Target, an HTH HARE-type domain-containing protein from Pseudonocardiaceae: MAETLTAQEVAQWMANQVSEHGELYQEDALHLIEKNFGEEFTEQKDNGSWGIASAVLKAFTSLTTETVVWVKGERYWRPREDGDAPGRSQDA

Starting binder, a nanobody: QVQLVESGGGSVQAGGSLRLSCAASGYTSSLIVMGWFRQAPGKEREGVAALITFNGRTYYADSVKGRFTVSLDNAKNTVYLQMNSLKPEDTALYYCAAAEGLRGRSPLEGDDYYWGQGTQVTVSA

The two are predicted to dock like this:
Amino acid sequence: MAETLTAQEVAQWMANQVSEHGELYQEDALHLIEKNFGEEFTEQKDNGSWGIASAVLKAFTSLTTETVVWVKGERYWRPREDGDAPGRSQDA
Amino acid sequence: QVQLVESGGGSVQAGGSLRLSCAASGYTSSLIVMGWFRQAPGKEREGVAALITFNGRTYYADSVKGRFTVSLDNAKNTVYLQMNSLKPEDTALYYCAAAEGLRGRSPLEGDDYYWGQGTQVTVSA
């Protein structure tokens, strides 16, 4: 039986992108996820735009709670650094 | 963009072992699947073993489960196939394969792969 990737595995891929490249922009992640893993890992948001599927984002946040931050103004993830504020979101 | 170079093929008697290696070079940071396919005379190429580069999950054809092991050295971008308890039916040209995507497919069923040139494995009775 053929087996396909899961949302958890796509989240693992996102974590690896951050660790290997030092950054992951949301727009680039969305494009690569759709291209490499398929539309099932994307979803249309209330405003009509496309985004990363909620299941993937939830898994990604859980995997990287202590290791990755979201830079709100610039809309990308990077590794947590000394001096970052507590929590997931950081100001640019 | 990606080059794959296999080594380790050869001839062995049934019951023997061989270890294949495949070094990837070029733009390898985008690869998410690496593995091995084989083609015996008169047959279609079939997936043998593969792995997902970022989490290590492995896939095996039923015919090789328990006998073959696929592994990856990420630092060297090198995928290996350890083949134990070889049978005459394993005789084939073995190809290293790699891919940047896996859109709703098993790693053993892909056809948008980068391919090596192949290394011959011959198992005599």

The site combines the target's N-terminal loop (A2 to L5), a helical face (E9 to N16) and a helix end (E34 to F37). The binder's CDR2 meets the first two, while CDR1 and CDR3 reach the third. Numbering is sequential along each chain. All structures and binding effects here are computed, not observed. Each variant is built on and compared with the reference, the best design so far.

Together, I32→M and G104→V produce much weaker predicted binding. In CDR1, I32 rests against target F37, while G104 in CDR3 only grazes target T4 and F37. The variant has no reliable pose, but a branched valine may restrict a loop that needs glycine's flexibility.

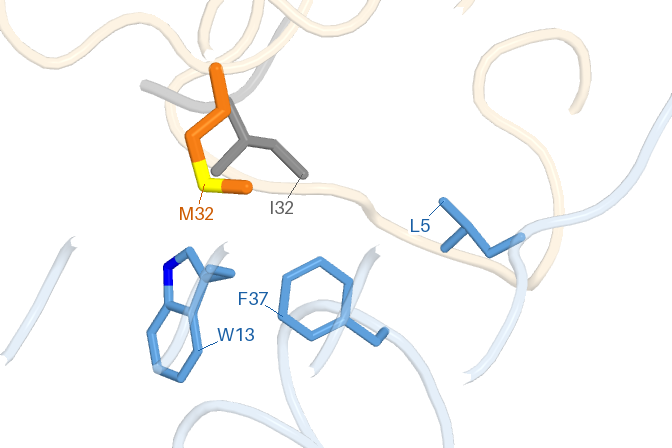
I32→M beside target L5, W13 and F37, with the old side chain gray, the new one orange and the target blue. Each close-up shows one of several predicted models, with close polar atoms joined by dashes; the discussion ignores those that don't recur across predictions.

The variant with I32→L, F54→Y and L102→R is expected to bind far less tightly than the reference, and its placement is uncertain. F54 originally lies against target E9, Q12, W13 and N16, and L102 against target L5. Adding a hydroxyl and a charge to these nonpolar side chains may be costly.

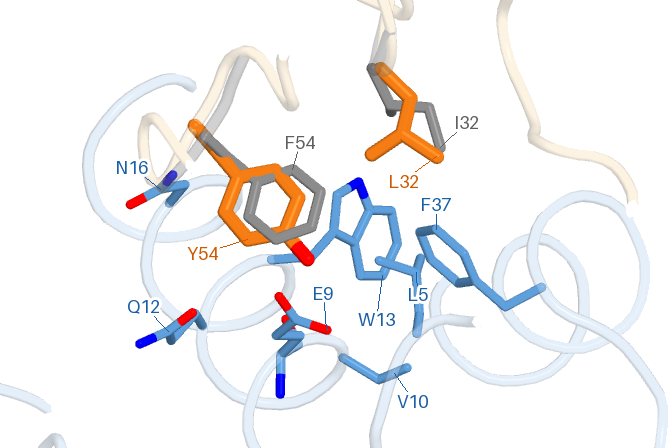
F54→Y and I32→L, overlaid on the reference pose, near target W13 and F37.

For predicted binding, I52→L with R105→L is harmful. Leucine keeps position 52 against target L5, and position 105 stays peripheral. CDR3 gains backbone hydrogen bonds to target N36 and F37, but N55 loses its bond to target E9, and R103 its bonds to the target backbone at E34 and K35. The losses apparently outweigh the gains.

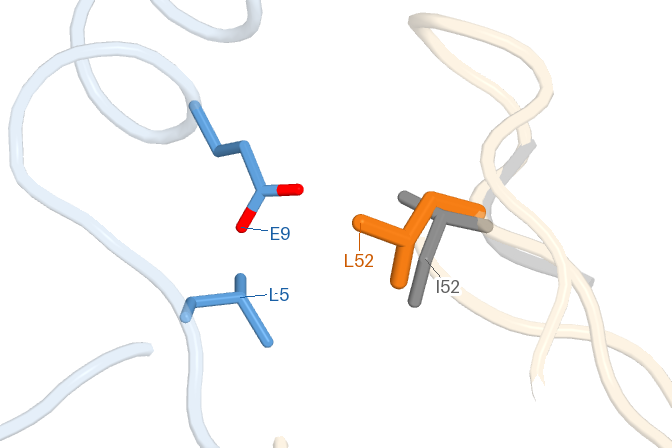
I52→L beside target L5 and E9.

Next to the reference, the variant with N55→Y and G104→L is predicted to bind much worse. N55, in CDR2, hydrogen-bonds to target E9 and Q12. No dependable pose emerges, though both replacements are far larger and may crowd their surroundings.

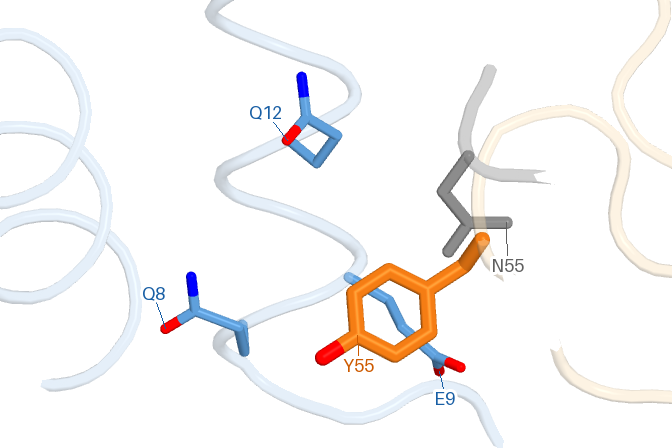
N55→Y beside target Q8, E9 and Q12.

If N55→G and P107→V are made, the reference is expected to remain the better binder. Glycine has no side chain to bond with target E9 or Q12, and valine removes the rigidity of a proline that just reaches target E3. The resulting pose is uncertain.

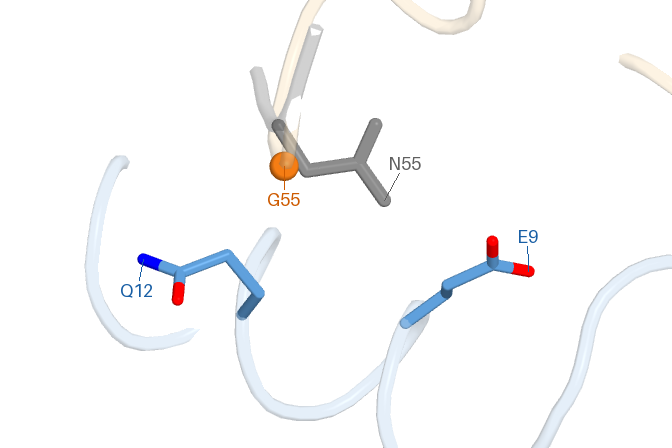
N55→G beside target E9 and Q12.

The CDR3 substitutions R103→L, R105→K and S106→T produce tighter predicted binding, and the variant becomes the reference. R103 had a salt bridge to target E34 and hydrogen bonds to the backbone of E34 and K35. L103 instead lies against target N36 and F37 and forms a backbone-to-backbone bond with N36. T106 stays on target A2, K105 remains marginal, and binder Y59 gains a bond to the target's E3 backbone. Nonpolar packing may be worth more here than a salt bridge, though no substitution is isolated.

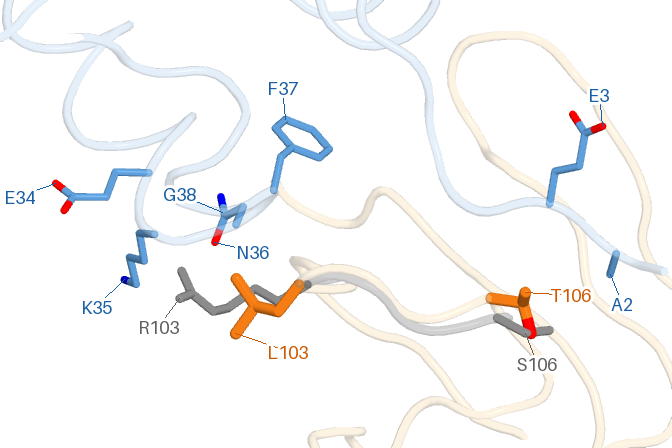
R103→L and S106→T with target A2, E34, N36 and F37.

The variant with R57→Y, Y59→F and L102→F should bind far less tightly, and the model cannot place it reliably. Tyrosine cannot replace the salt bridges from R57 to target E3 and E9. Phenylalanine removes the hydroxyl of Y59, its likely link to the E3 backbone, and adds bulk at 102, beside target L5.

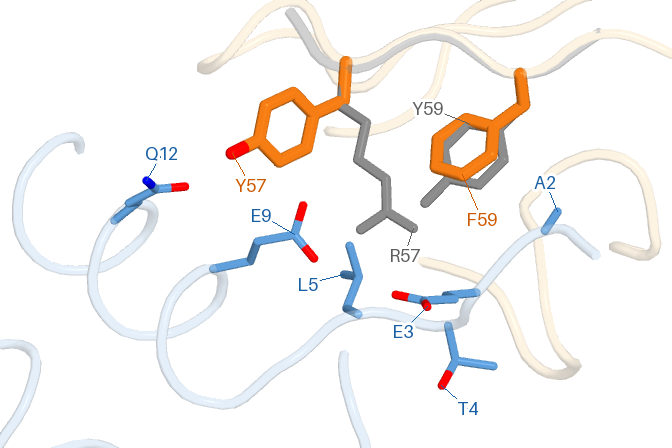
R57→Y and Y59→F, overlaid on the reference pose, near target A2, E3 and E9.

For predicted binding, the combination of Y59→Q, G104→R and T106→M is very harmful. Y59 and T106 both contact target A2, so the change removes a ring and lengthens a side chain beside the same short stretch, while also replacing the CDR3 glycine. Without a settled pose, the cause is unresolved.

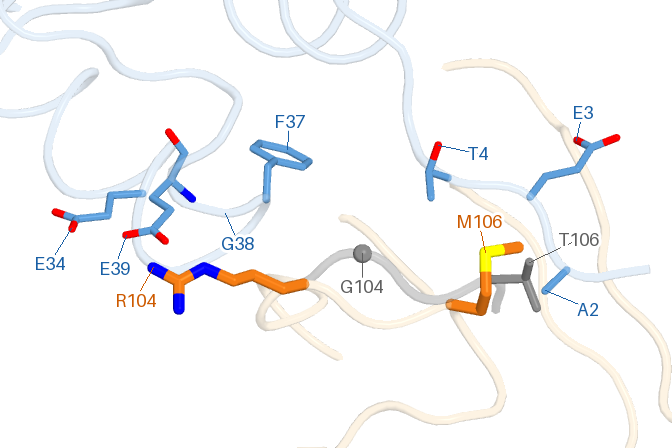
T106→M and G104→R near target A2, T4 and F37.

Next to the reference, the variant with G101→E, L103→F and T106→V is predicted to bind much worse, with no clear pose. It puts a charge where glycine skimmed target N36, a rigid ring where leucine met N36 and F37, and a methyl in place of the threonine hydroxyl near target A2.

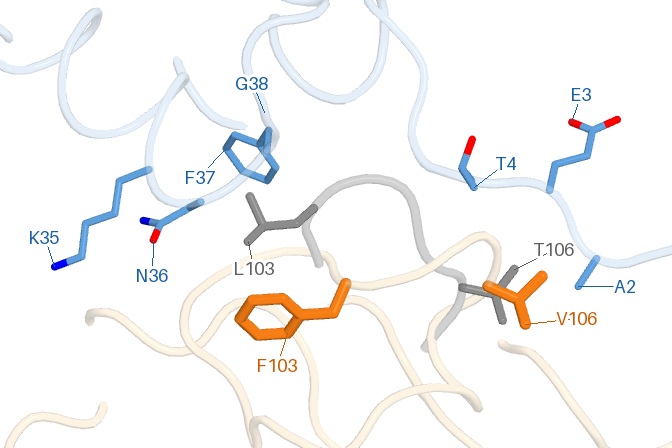
L103→F and T106→V, overlaid on the reference pose, near target A2, N36 and F37.

If R57→T and L102→V are made, the reference is expected to remain by far the better binder. V102 preserves the contact with target L5 and the backbone bond to N36. T57, however, loses both salt bridges and hardly reaches target E9, while binder I52 and Y59 lose their hold on the N-terminal loop. This suggests that the long, positive arginine anchors CDR2.

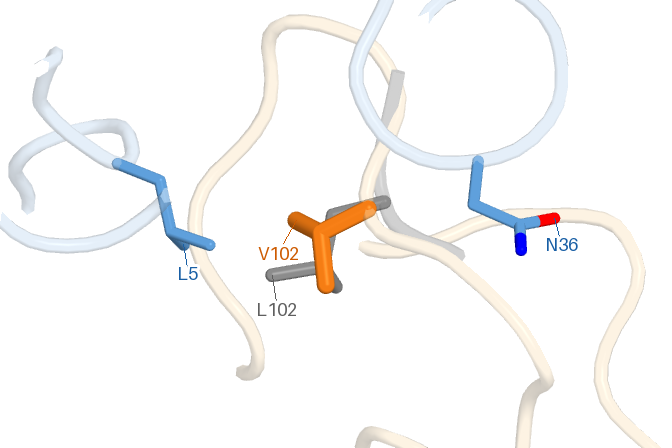
L102→V beside target L5 and N36.

Together, S29→Y, N55→I and L103→F produce weaker predicted binding. Y29, in CDR1, gains contact with target L32, and binder S30 bonds to target E20. But I55 rests on target E9 without asparagine's hydrogen bonds, and F103 loses leucine's packing and backbone bond. The new peripheral contacts seem not to compensate.

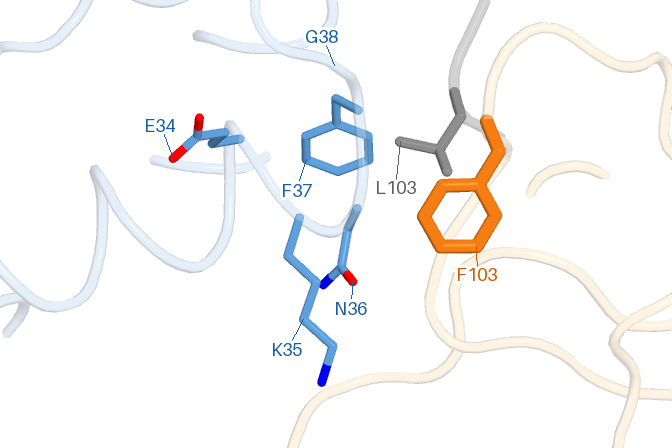
L103→F beside target K35, N36 and F37.

The variant with F54→L and T106→I is expected to bind far less tightly. Its pose is undetermined, but leucine offers less surface than the ring that covered the helical face around target W13, and isoleucine adds bulk at target A2.

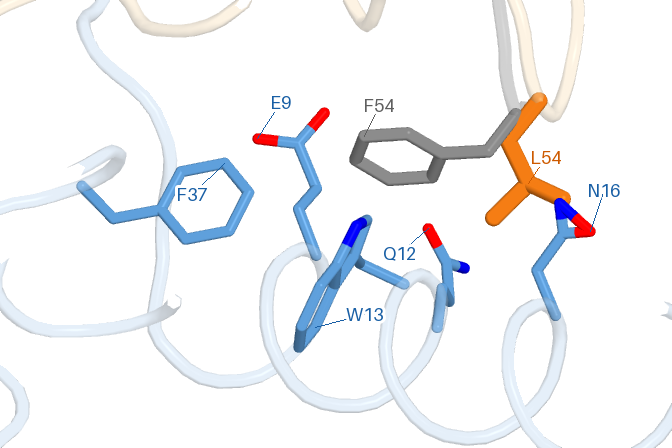
F54→L, overlaid on the reference pose, near target E9, Q12, W13 and N16.

For predicted binding, E100→F with K105→L is very harmful, and the variant finds no definite pose. E100 bonds to target N36 through backbone, and K105 only brushes target T4, so the contacts do not explain the loss.

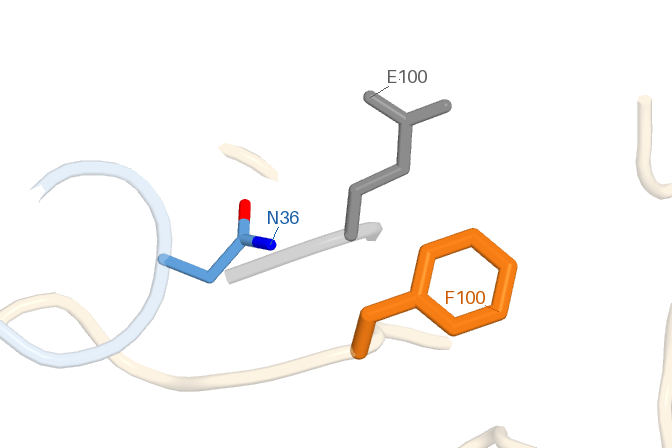
E100→F beside target N36.

Next to the reference, the variant with F54→V and N55→K is predicted to bind much worse and cannot be positioned with confidence. Valine probably leaves much of the helical face uncovered. Lysine complements target E9 in charge, but may be too long to reproduce asparagine's bonds.

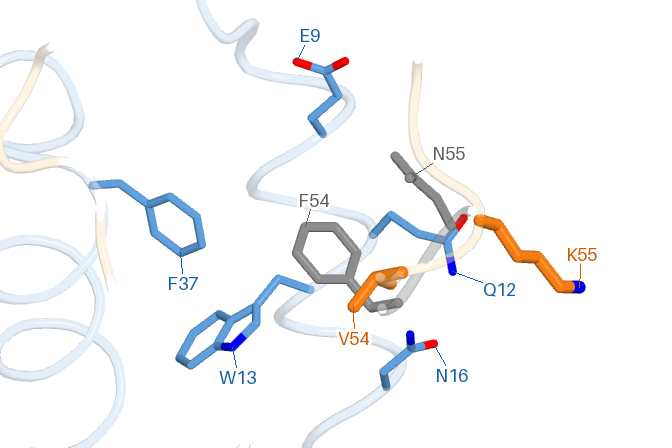
F54→V and N55→K near target E9, Q12 and W13.

If N55→R and K105→Y are made, the reference is expected to remain much the stronger binder. The pose is again unreliable. Arginine is another long cation beside target E9, already paired with binder R57, although the new ring near target T4 could also be responsible.

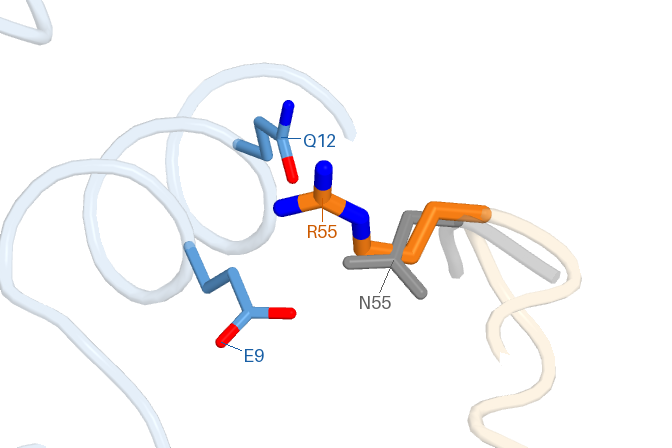
N55→R, overlaid on the reference pose, near target E9 and Q12.

Together, N55→T, Y59→R and L103→M produce much weaker predicted binding and no trustworthy pose. They disturb contacts with all three parts of the site: target E9 and Q12, A2 and E3, and N36 and F37. Threonine is small and polar like asparagine, but its own effect cannot be separated.

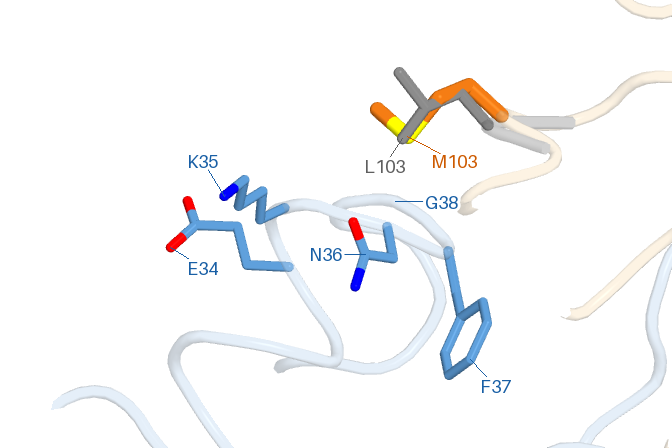
L103→M beside target N36 and F37.

The variant with I52→L, E100→Y and G101→A should bind far less tightly, and its placement is unresolved. It reshapes the contact with target L5 and enlarges two residues beside target N36. Both variants with an aromatic residue at 100 fare poorly, though neither isolates it.

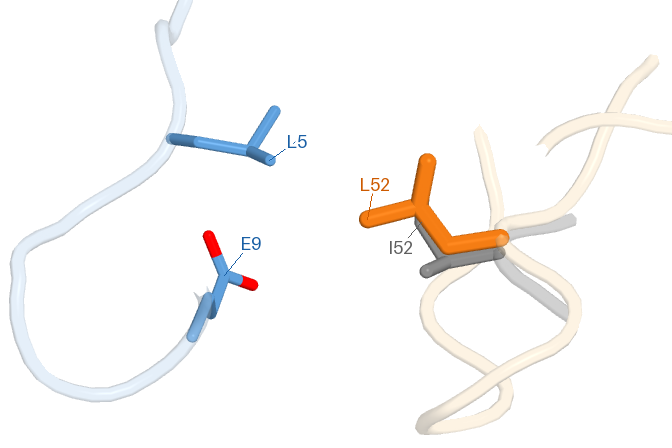
I52→L near target L5 and E9.

For predicted binding, V33→A in CDR1 with Y113→F in CDR3 is beneficial, and both are carried forward. Neither position contacts the target steadily, before or after. Binder F54 now reaches target F37, and R57 bonds to the target's T4 backbone, so the effect may be an indirect adjustment of the loops.

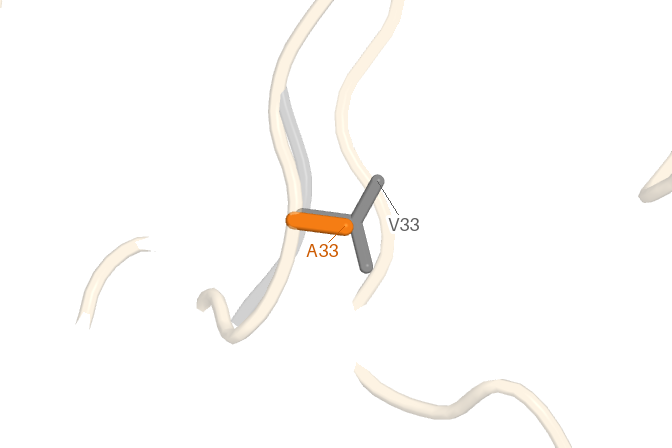
V33→A, with no target residue close enough to be drawn.

Next to the reference, the variant with N55→S, A99→P and G101→A is predicted to bind better, and it is retained. S55 gives up the bond to target Q12 but both bonds to and nestles against E9. A101 now presses on target N36, as L103 ceases to, and F54 trades target Q12 for L5. P99 has no steady contact but may stiffen CDR3. G101→A also appeared in a much poorer variant, so its accompanying substitutions matter.

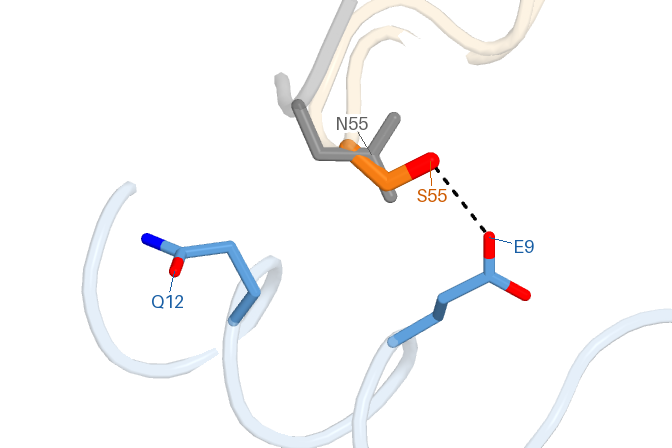
N55→S beside target E9 and Q12.

This variant is the best overall, with a confidently modelled interface and far better predicted binding than the start: QVQLVESGGGSVQAGGSLRLSCAASGYTSSLIAMGWFRQAPGKEREGVAALITFSGRTYYADSVKGRFTVSLDNAKNTVYLQMNSLKPEDTALYYCAAPEALLGKTPLEGDDFYWGQGTQVTVSA

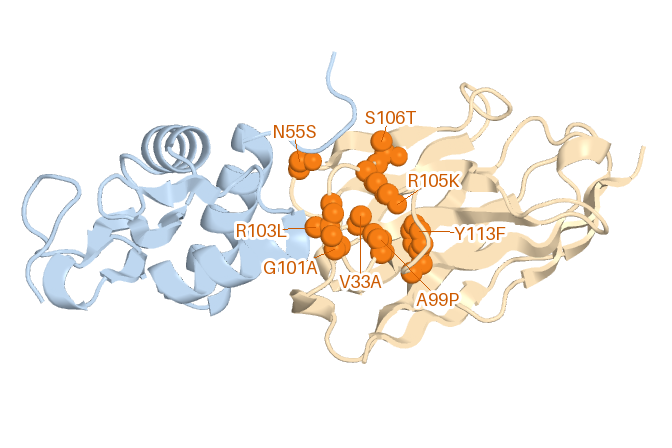
The final complex, with the target pale blue, the binder pale orange and the side chains that differ from the start as orange spheres.

The predictions favor nonpolar coverage of target L5, W13 and F37, supplied by binder I32, I52, L102, L103 and the ring of F54. Around it, they favor R57 for a salt bridge to target E9, a small hydrogen-bonding serine at 55, and Y59 and a compact T106 along the target's N-terminal loop. At target N36, the favored arrangement is alanine at 101 and a backbone bond from 102, with A33, P99 and F113 away from direct contact.

The predictions disfavor variants with long or bulky residues at 55, rings at 100 or 103, or replacements for F54, R57, Y59 or G104. Because every variant combines substitutions, these preferences remain inferences about individual positions.